User: How does a small protein grip a surface made largely of strands, where greasy side chains lie among charged and polar ones that are costly to pull out of water? My target is a bacterial DUF1934 family protein, and I have a 79-residue minibinder.

Target: MENNVNIQTKQVVKQHGNKEKFSHSTQGSWQKRNAEFIRYNEQIDEAQVQVTVKIEDSGVKIIRKGDIKMNLHFVEGEDTITLYEITGGRIPLTVRTHSIIQFVTADGGKLKVHYDLIQDEEKMGTYQYEIIYKEIAK

Starting binder: MKIKFFYFDPGFKPDVLAKMIVRYLKKQGYEPYLEEDEKYYIILVKLKGKEYAYVFDKSKPGFAKVMTLEEYKEWKKKQ

Co-folded model of the target and the binder:
């Protein structure tokens, strides 16, 4: 069963002693079966991106399709690999997940992921991704 | 003129993204050249016999422009 939701995303980025915060609000869908799926669209300048957040007992995936193609796989306490596509190649990055925290209610939820991105053993930054989703009331 | 865009996670700052790409291209055996001015980071590199520029606007995190060297020279004159 798939429900319309209001979505708020928040991202905290820490790089070289600097801290930046980003937030966006949009609408999307929430489906709860064996796993949770939250789907929404992003427009970043001219880029059109379809986002799927898959939440399951074993971990979390953030799947981006469209003008940005990047799949992040989070498993608490483990390293995973993502391939970041560019003109001229695909850059392997290590995703090191520190924590995954989720709260789910009858009409929504909140997910928070804290992780590092690493290229060739050099830490590129530390990140927090948060998504809050709530069913749209009638 | 056809300018291609690469869009990236908003958490990649232009300097971090440019460094990441330079490191990767060097590891693959290319010879990228990194330039910087007040507004941009620019990577100039020859890929498979053709010269390209990656252009990162310091004020617009989240994407980069990719063009041929000829397109880059023409684009830069308009800036």

Advisor: It has to cover nonpolar surface while leaving polar groups a partner or access to water. We can compare each variant with the parent, meaning the best design so far. All structures and outcomes here are computed predictions, untested by experiment.

User: Is the Y7→L/Y24→L variant of the binder worth pursuing?

Advisor: No, it is predicted to bind far worse. In the parent, Y7 on the first strand rests against the target's E46, A47, D67 and I68. Y24 on the first helix covers target I86 and G89 through P92, hydrogen bonding to the R90 backbone. Leucines may be too small to fill these places, but the variant cannot be placed reliably on the target, and neither replacement can be blamed alone.

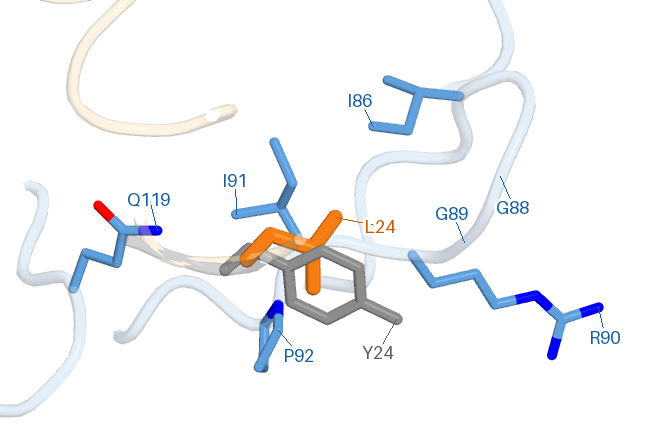
Binder Y24→L, old side chain gray and new one orange, with target residues including I86, R90 and P92 in blue. The close-ups each come from a single predicted structure, whose polar contacts are dashed; the text counts only contacts that most of the models share.

User: Does the binder bind the target better with V16→T/Y54→N?

Advisor: No, the prediction is worse. On the helix, T16 keeps valine's contact with target M124 and adds a hydrogen bond to target Q15, though binder G11 loses its own. On the fourth strand, Y54 lies against target T87 and bonds to its backbone, whereas N54 hardly reaches it. That lost coverage may outweigh the gain.

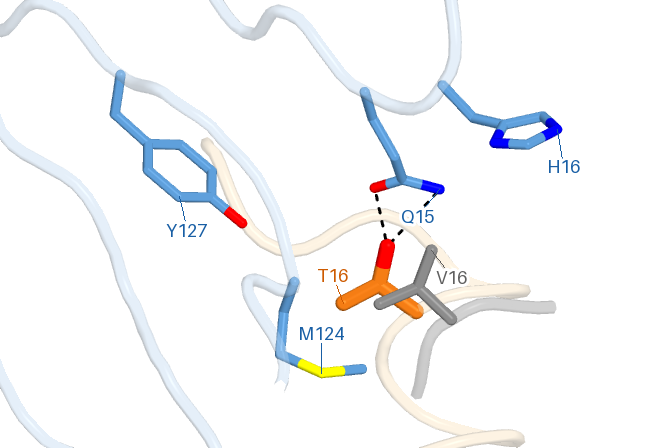
Binder V16→T beside target Q15, H16 and M124.

User: Is V16→T/K19→T/L47→I/F63→S worth synthesizing for tighter binding?

Advisor: No, it is expected to bind worse. T16 touches target Q15 as well as M124, while the other replaced positions have little target contact before or after. Elsewhere, binder Y7 leaves target D67 and binder F12 leaves target Y84. The contacts single out no culprit.

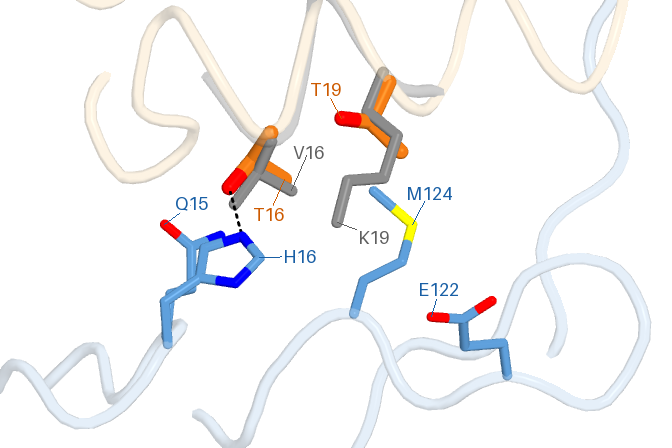
Binder V16→T/K19→T with target Q15, E122 and M124.

User: Does R23→Q/L47→Y still hold onto the target as well as before?

Advisor: No, it is predicted to hold on less well. The parent's helix residue R23 hydrogen bonds to target Q119 and forms a salt bridge with target E122, while L47 on the third strand only grazes target G88. Neutral glutamine cannot keep that charge pair, a possible cause, but the variant has no dependable bound structure to inspect.

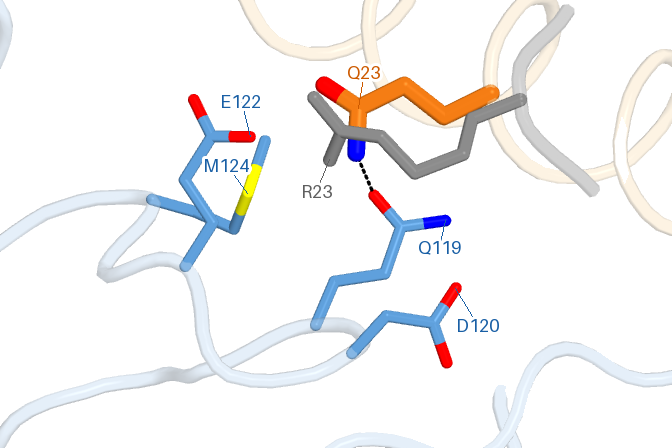
Binder R23→Q near target Q119, D120 and E122.

User: Is P10→R/G11→S/M20→L/K27→R worth pursuing for binding?

Advisor: No, modelled binding is worse. In the binder's loop, R10 reaches target F22, and S11 trades glycine's backbone bond to target Q15 for contact with V13 and Y127. On the helix, L20 gives up target Y84 for M124, and R27 preserves the salt bridge to target D120. Binder R23 also loses its hydrogen bond to target Q119, so several losses could contribute.

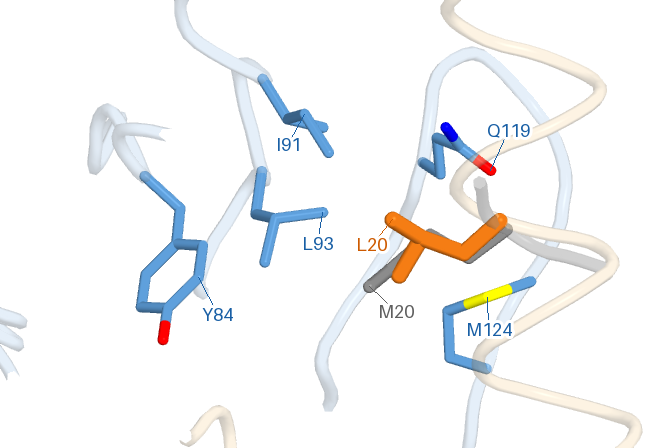
Binder M20→L among target Y84, L93, Q119 and M124.

User: Does it bind better with F8→L/P10→R/F63→Y/A64→K?

Advisor: No, it is predicted to be about the same. Loop residue L8 keeps target Y84 and adds M70, and R10 meets target F22 and I44, which proline only skims. On the fifth strand, Y63 stays peripheral and K64 gains a hydrogen bond to target Y84. Binder F6, Y7 and F12 lose some packing, perhaps cancelling the gains. The parent stays.

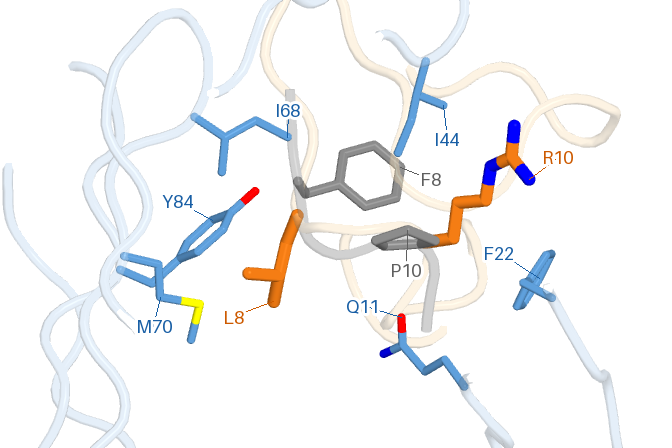
Binder F8→L/P10→R with target F22, I44, M70 and Y84.

User: If I want tighter binding, is F6→Y/D9→Q worth making?

Advisor: Yes, likely: predicted binding improves, and this becomes the parent. On the first strand, Y6 retains the ring's contact with target I86 and T87 and adds hydrogen bonds to T87's side chain and backbone. In the loop, D9's links to target Q11 and R64 give way to a Q9 hydrogen bond with target Y115. The added hydroxyl may help, as may a neutral amide that is cheaper to bury than a carboxylate, but their effects are not separated.

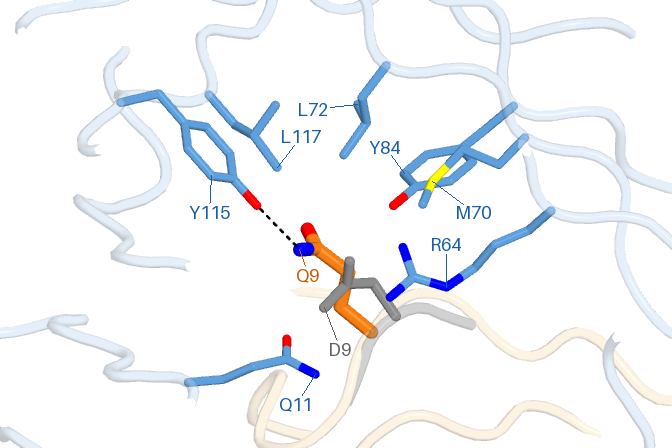
Binder D9→Q near target Q11, R64 and Y115.

User: Does the F12→M variant hold on as well as this parent?

Advisor: Yes, about as well in the prediction, though it is not carried forward. Loop residue F12 touches target Q15, L117, M124 and Y127, while methionine keeps only M124. The ring's wider reach may be dispensable, or offset by gains such as a salt bridge from binder K60 to target D45.

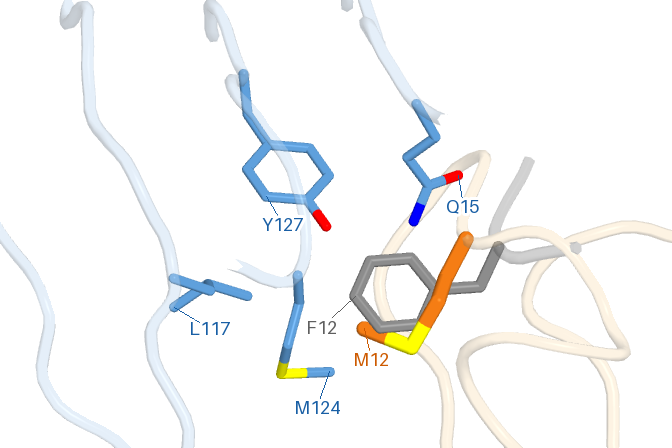
Binder F12→M with target Q15, L117, M124 and Y127.

User: Is Y54→F worth pursuing?

Advisor: Yes, it is predicted to bind better and becomes the parent. Removing the hydroxyl ends a hydrogen bond to the target's T87 backbone, and the ring instead settles against I86 and T87. This lone replacement suggests that packing here is worth more than a bond that must compete with water. It also fits the earlier decline with N54, which has no ring.

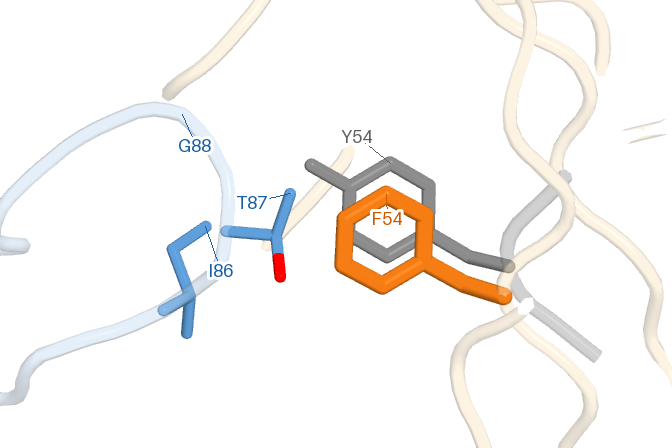
Binder Y54→F beside target I86, T87 and G88.

User: Is binding better with Y6→T/Q9→F/L47→Y/F63→H?

Advisor: No, it is computed to be far worse. T6 still bonds to the target's T87 side chain but loses its backbone and I86. F9 gives up the bond to target Y115 while contacting M70, L72, Y84, L117 and Y127. Y47 swaps packing on target T87 for a bond to the G88 backbone, and H63 remains marginal. Even extensive new nonpolar contact does not rescue this combination.

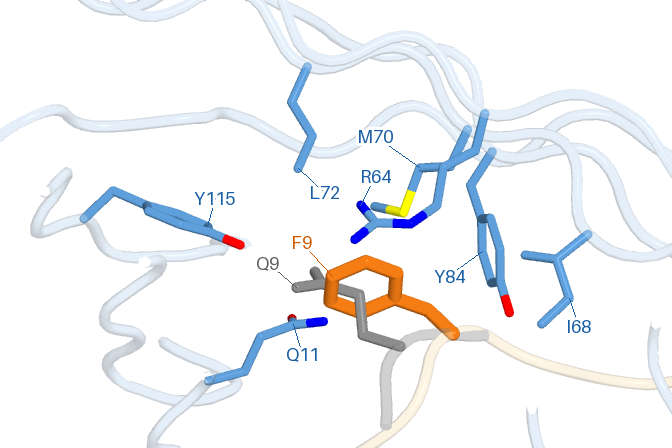
Binder Q9→F among target M70, L72, Y84 and Y115.

User: Is R23→K worth synthesizing if my goal is tighter binding?

Advisor: Probably not; predicted binding looks unchanged, so R23 stays. Lysine keeps the salt bridge with target E122 and bonds to the backbone of target Q119 in place of its side chain. A long, positively charged side chain of either kind seems sufficient.

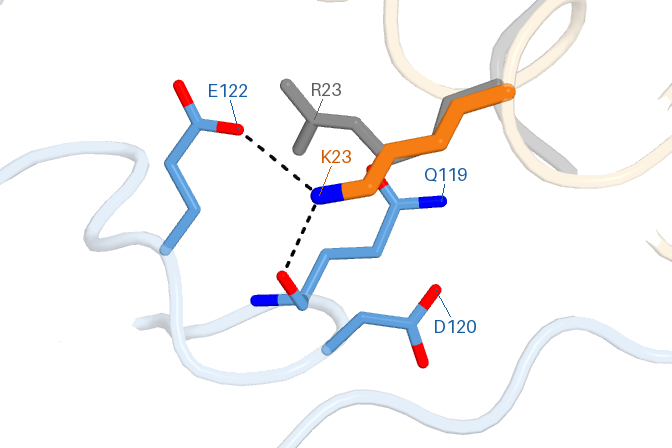
Binder R23→K with target Q119, D120 and E122.

User: Does M20→W still hold onto the target as well?

Advisor: No, its predicted hold is far weaker. Both side chains touch target I91, L93, Q119 and M124, although the bond to Q119 moves from the binder's backbone to its side chain. Binder F12 loses target Y127, and binder Y24 loses target P92. The rigid indole may push its neighbours out of place where flexible methionine adapts.

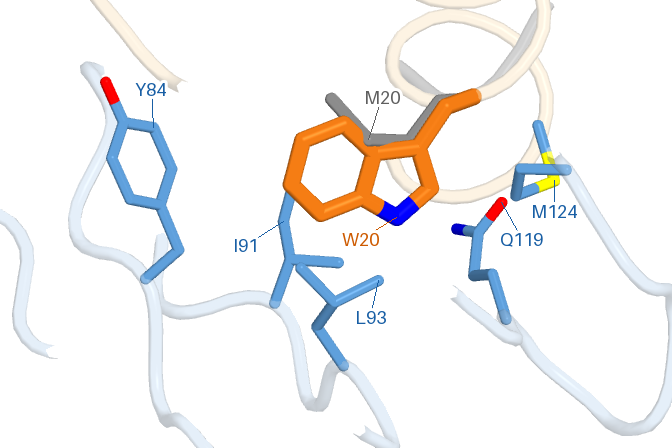
Binder M20→W among target I91, L93, Q119 and M124.

User: Is F5→K/D15→S/Y24→F/A64→H worth pursuing for binding?

Advisor: Yes, modelled binding is better, making it the parent. F24 covers the same target residues as tyrosine without the bond to the R90 backbone. K5 drops phenylalanine's contact with target E46, S15 makes no lasting contact, and H64 just brushes target Y84 and I86. Binder Q9 also gains a hydrogen bond to target R64. No replacement earns sole credit, but the hydroxyl at binder position 24 appears unnecessary.

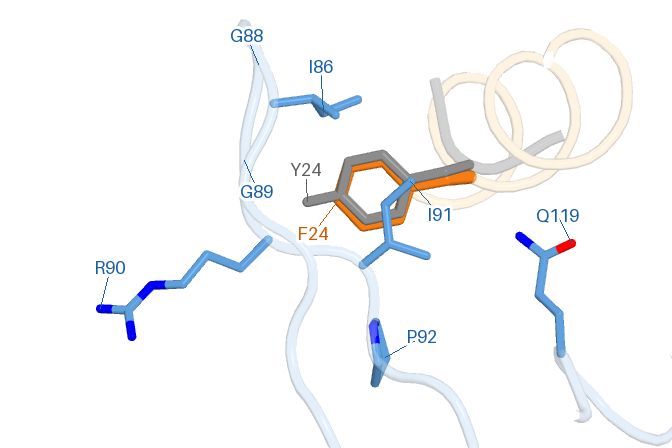
Binder Y24→F against target I86, R90, I91 and P92.

User: Does the binder do better with Y6→K/Y7→E/F8→P/V66→A?

Advisor: No, predicted binding is far worse, and the binder shifts position. In the parent, Y6 holds target E85 through T87, Y7 meets target A47, D67 and I68, and F8 nestles among target M70, Y84, L93 and L117. Their replacements scarcely reach the target, though A66 keeps valine's contact with target T87. Stripping out this aromatic stretch probably removes an anchor.

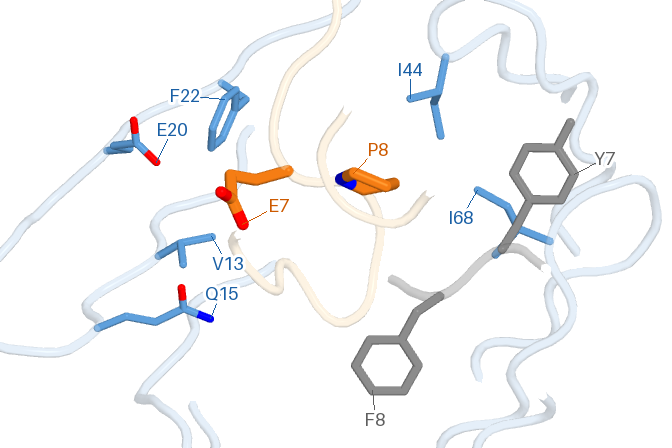
Binder Y7→E/F8→P near target F22, I44 and I68, with the old binder laid onto the new pose.

User: Should I synthesize P10→K/F12→V/H64→A/V66→T for tighter binding?

Advisor: No, it is expected to bind much worse. V12 loses the ring's packing against target Q15, M124 and Y127. K10 keeps target I44 and adds F22, A64 sits clear, and T66 still meets target T87. Valine may be too short where methionine suffices, but binder Q9 also loses its bond to target R64, and the cause remains uncertain.

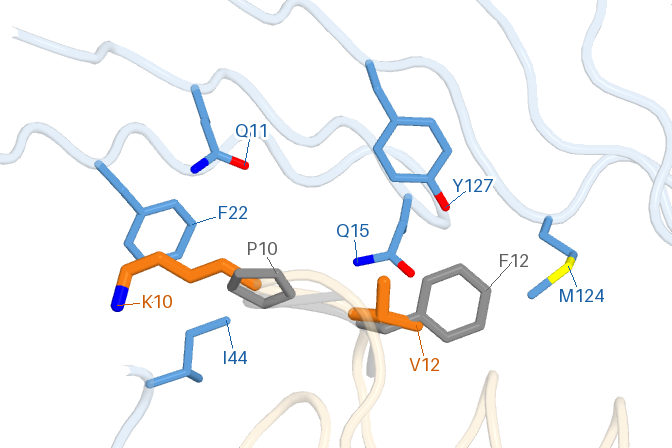
Binder P10→K/F12→V with target Q15, F22, I44 and M124.

User: Does F8→L/L25→F hold on as well as the parent?

Advisor: No, far less well by prediction. L8 retains target M70 and Y84 but loses L93 and L117. Helix position 25, previously without steady contact, now presses on target I86 and G88. Because F8→L also appears in a variant with an unchanged outcome, the harm may come from the bulkier F25, or from this parent relying more on F8.

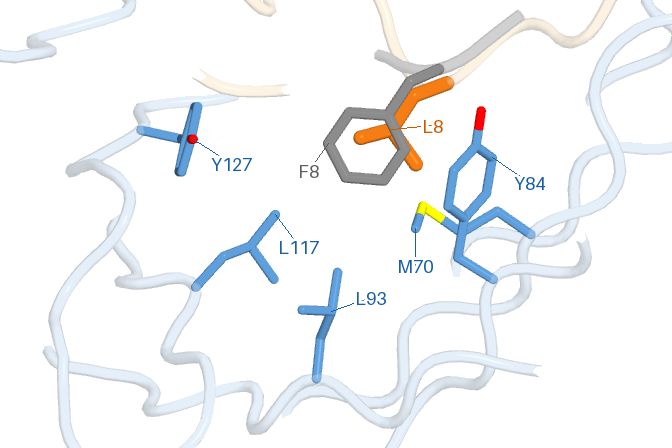
Binder F8→L among target M70, Y84, L93 and L117.

User: Is Y7→R/F8→R/V16→T/V66→S worth pursuing?

Advisor: No, it is predicted to bind far worse, in a shifted pose. R7 abandons tyrosine's contacts for a salt bridge with target D45, and R8 leaves the nonpolar patch that phenylalanine fills. T16 and S66 add hydrogen bonds to target Q15 and T87 respectively, but binder Y6 loses much of its contact. The cost of burying a charge at position 8 plausibly contributes.

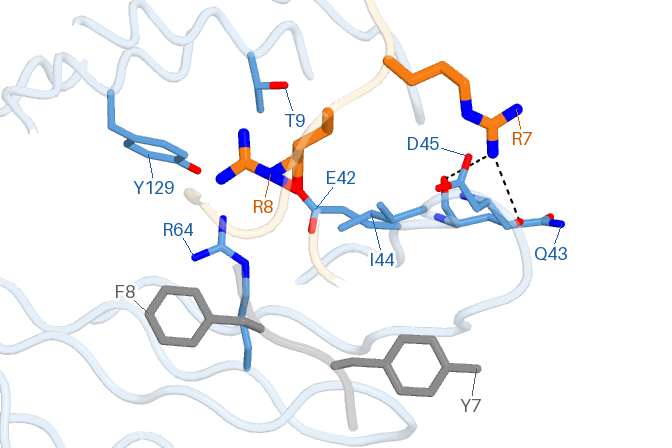
Binder Y7→R/F8→R near target I44, D45 and R64, with the old binder superimposed on the new pose.

User: Which design comes out best, and what does this target want?

Advisor: The best carries F5→K/F6→Y/D9→Q/D15→S/Y24→F/Y54→F/A64→H and is predicted to bind far better than the start.

Its sequence: MKIKKYYFQPGFKPSVLAKMIVRFLKKQGYEPYLEEDEKYYIILVKLKGKEYAFVFDKSKPGFHKVMTLEEYKEWKKKQ

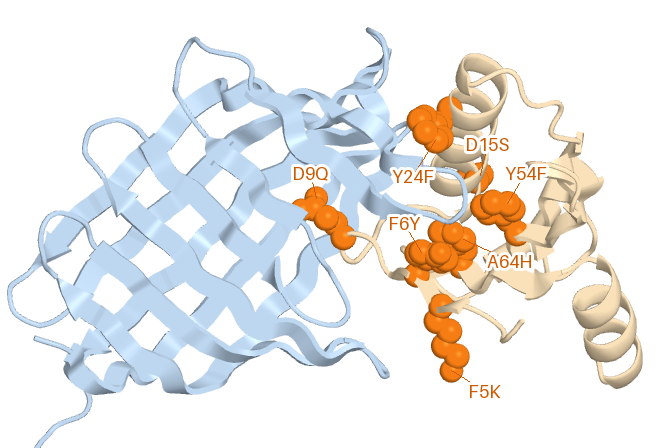
The final complex, with the target pale blue, the binder pale orange and side chains that differ from the start as orange spheres.

The predictions favor an aromatic stretch on the binder: Y6 bonding to target T87, Y7 against target I68, and F8 in the target's M70, Y84, L93 and L117 patch. Next come a neutral, polar Q9 for target R64 and Y115, and a side chain at 12 long enough to reach target M124. Plain phenyl rings at binder positions 24 and 54 suit the target's I86 to P92 segment. The helix does best with flexible M20 and positive charges at 23 and 27, facing target E122 and D120.

They disfavor tryptophan at binder position 20 and, less certainly because the replacements come in groups, threonine at 16, shrinking the rings at 24 and 54, and charges at 6 through 8. Extra contacts or hydrogen bonds seem a poor trade when they disturb this packing.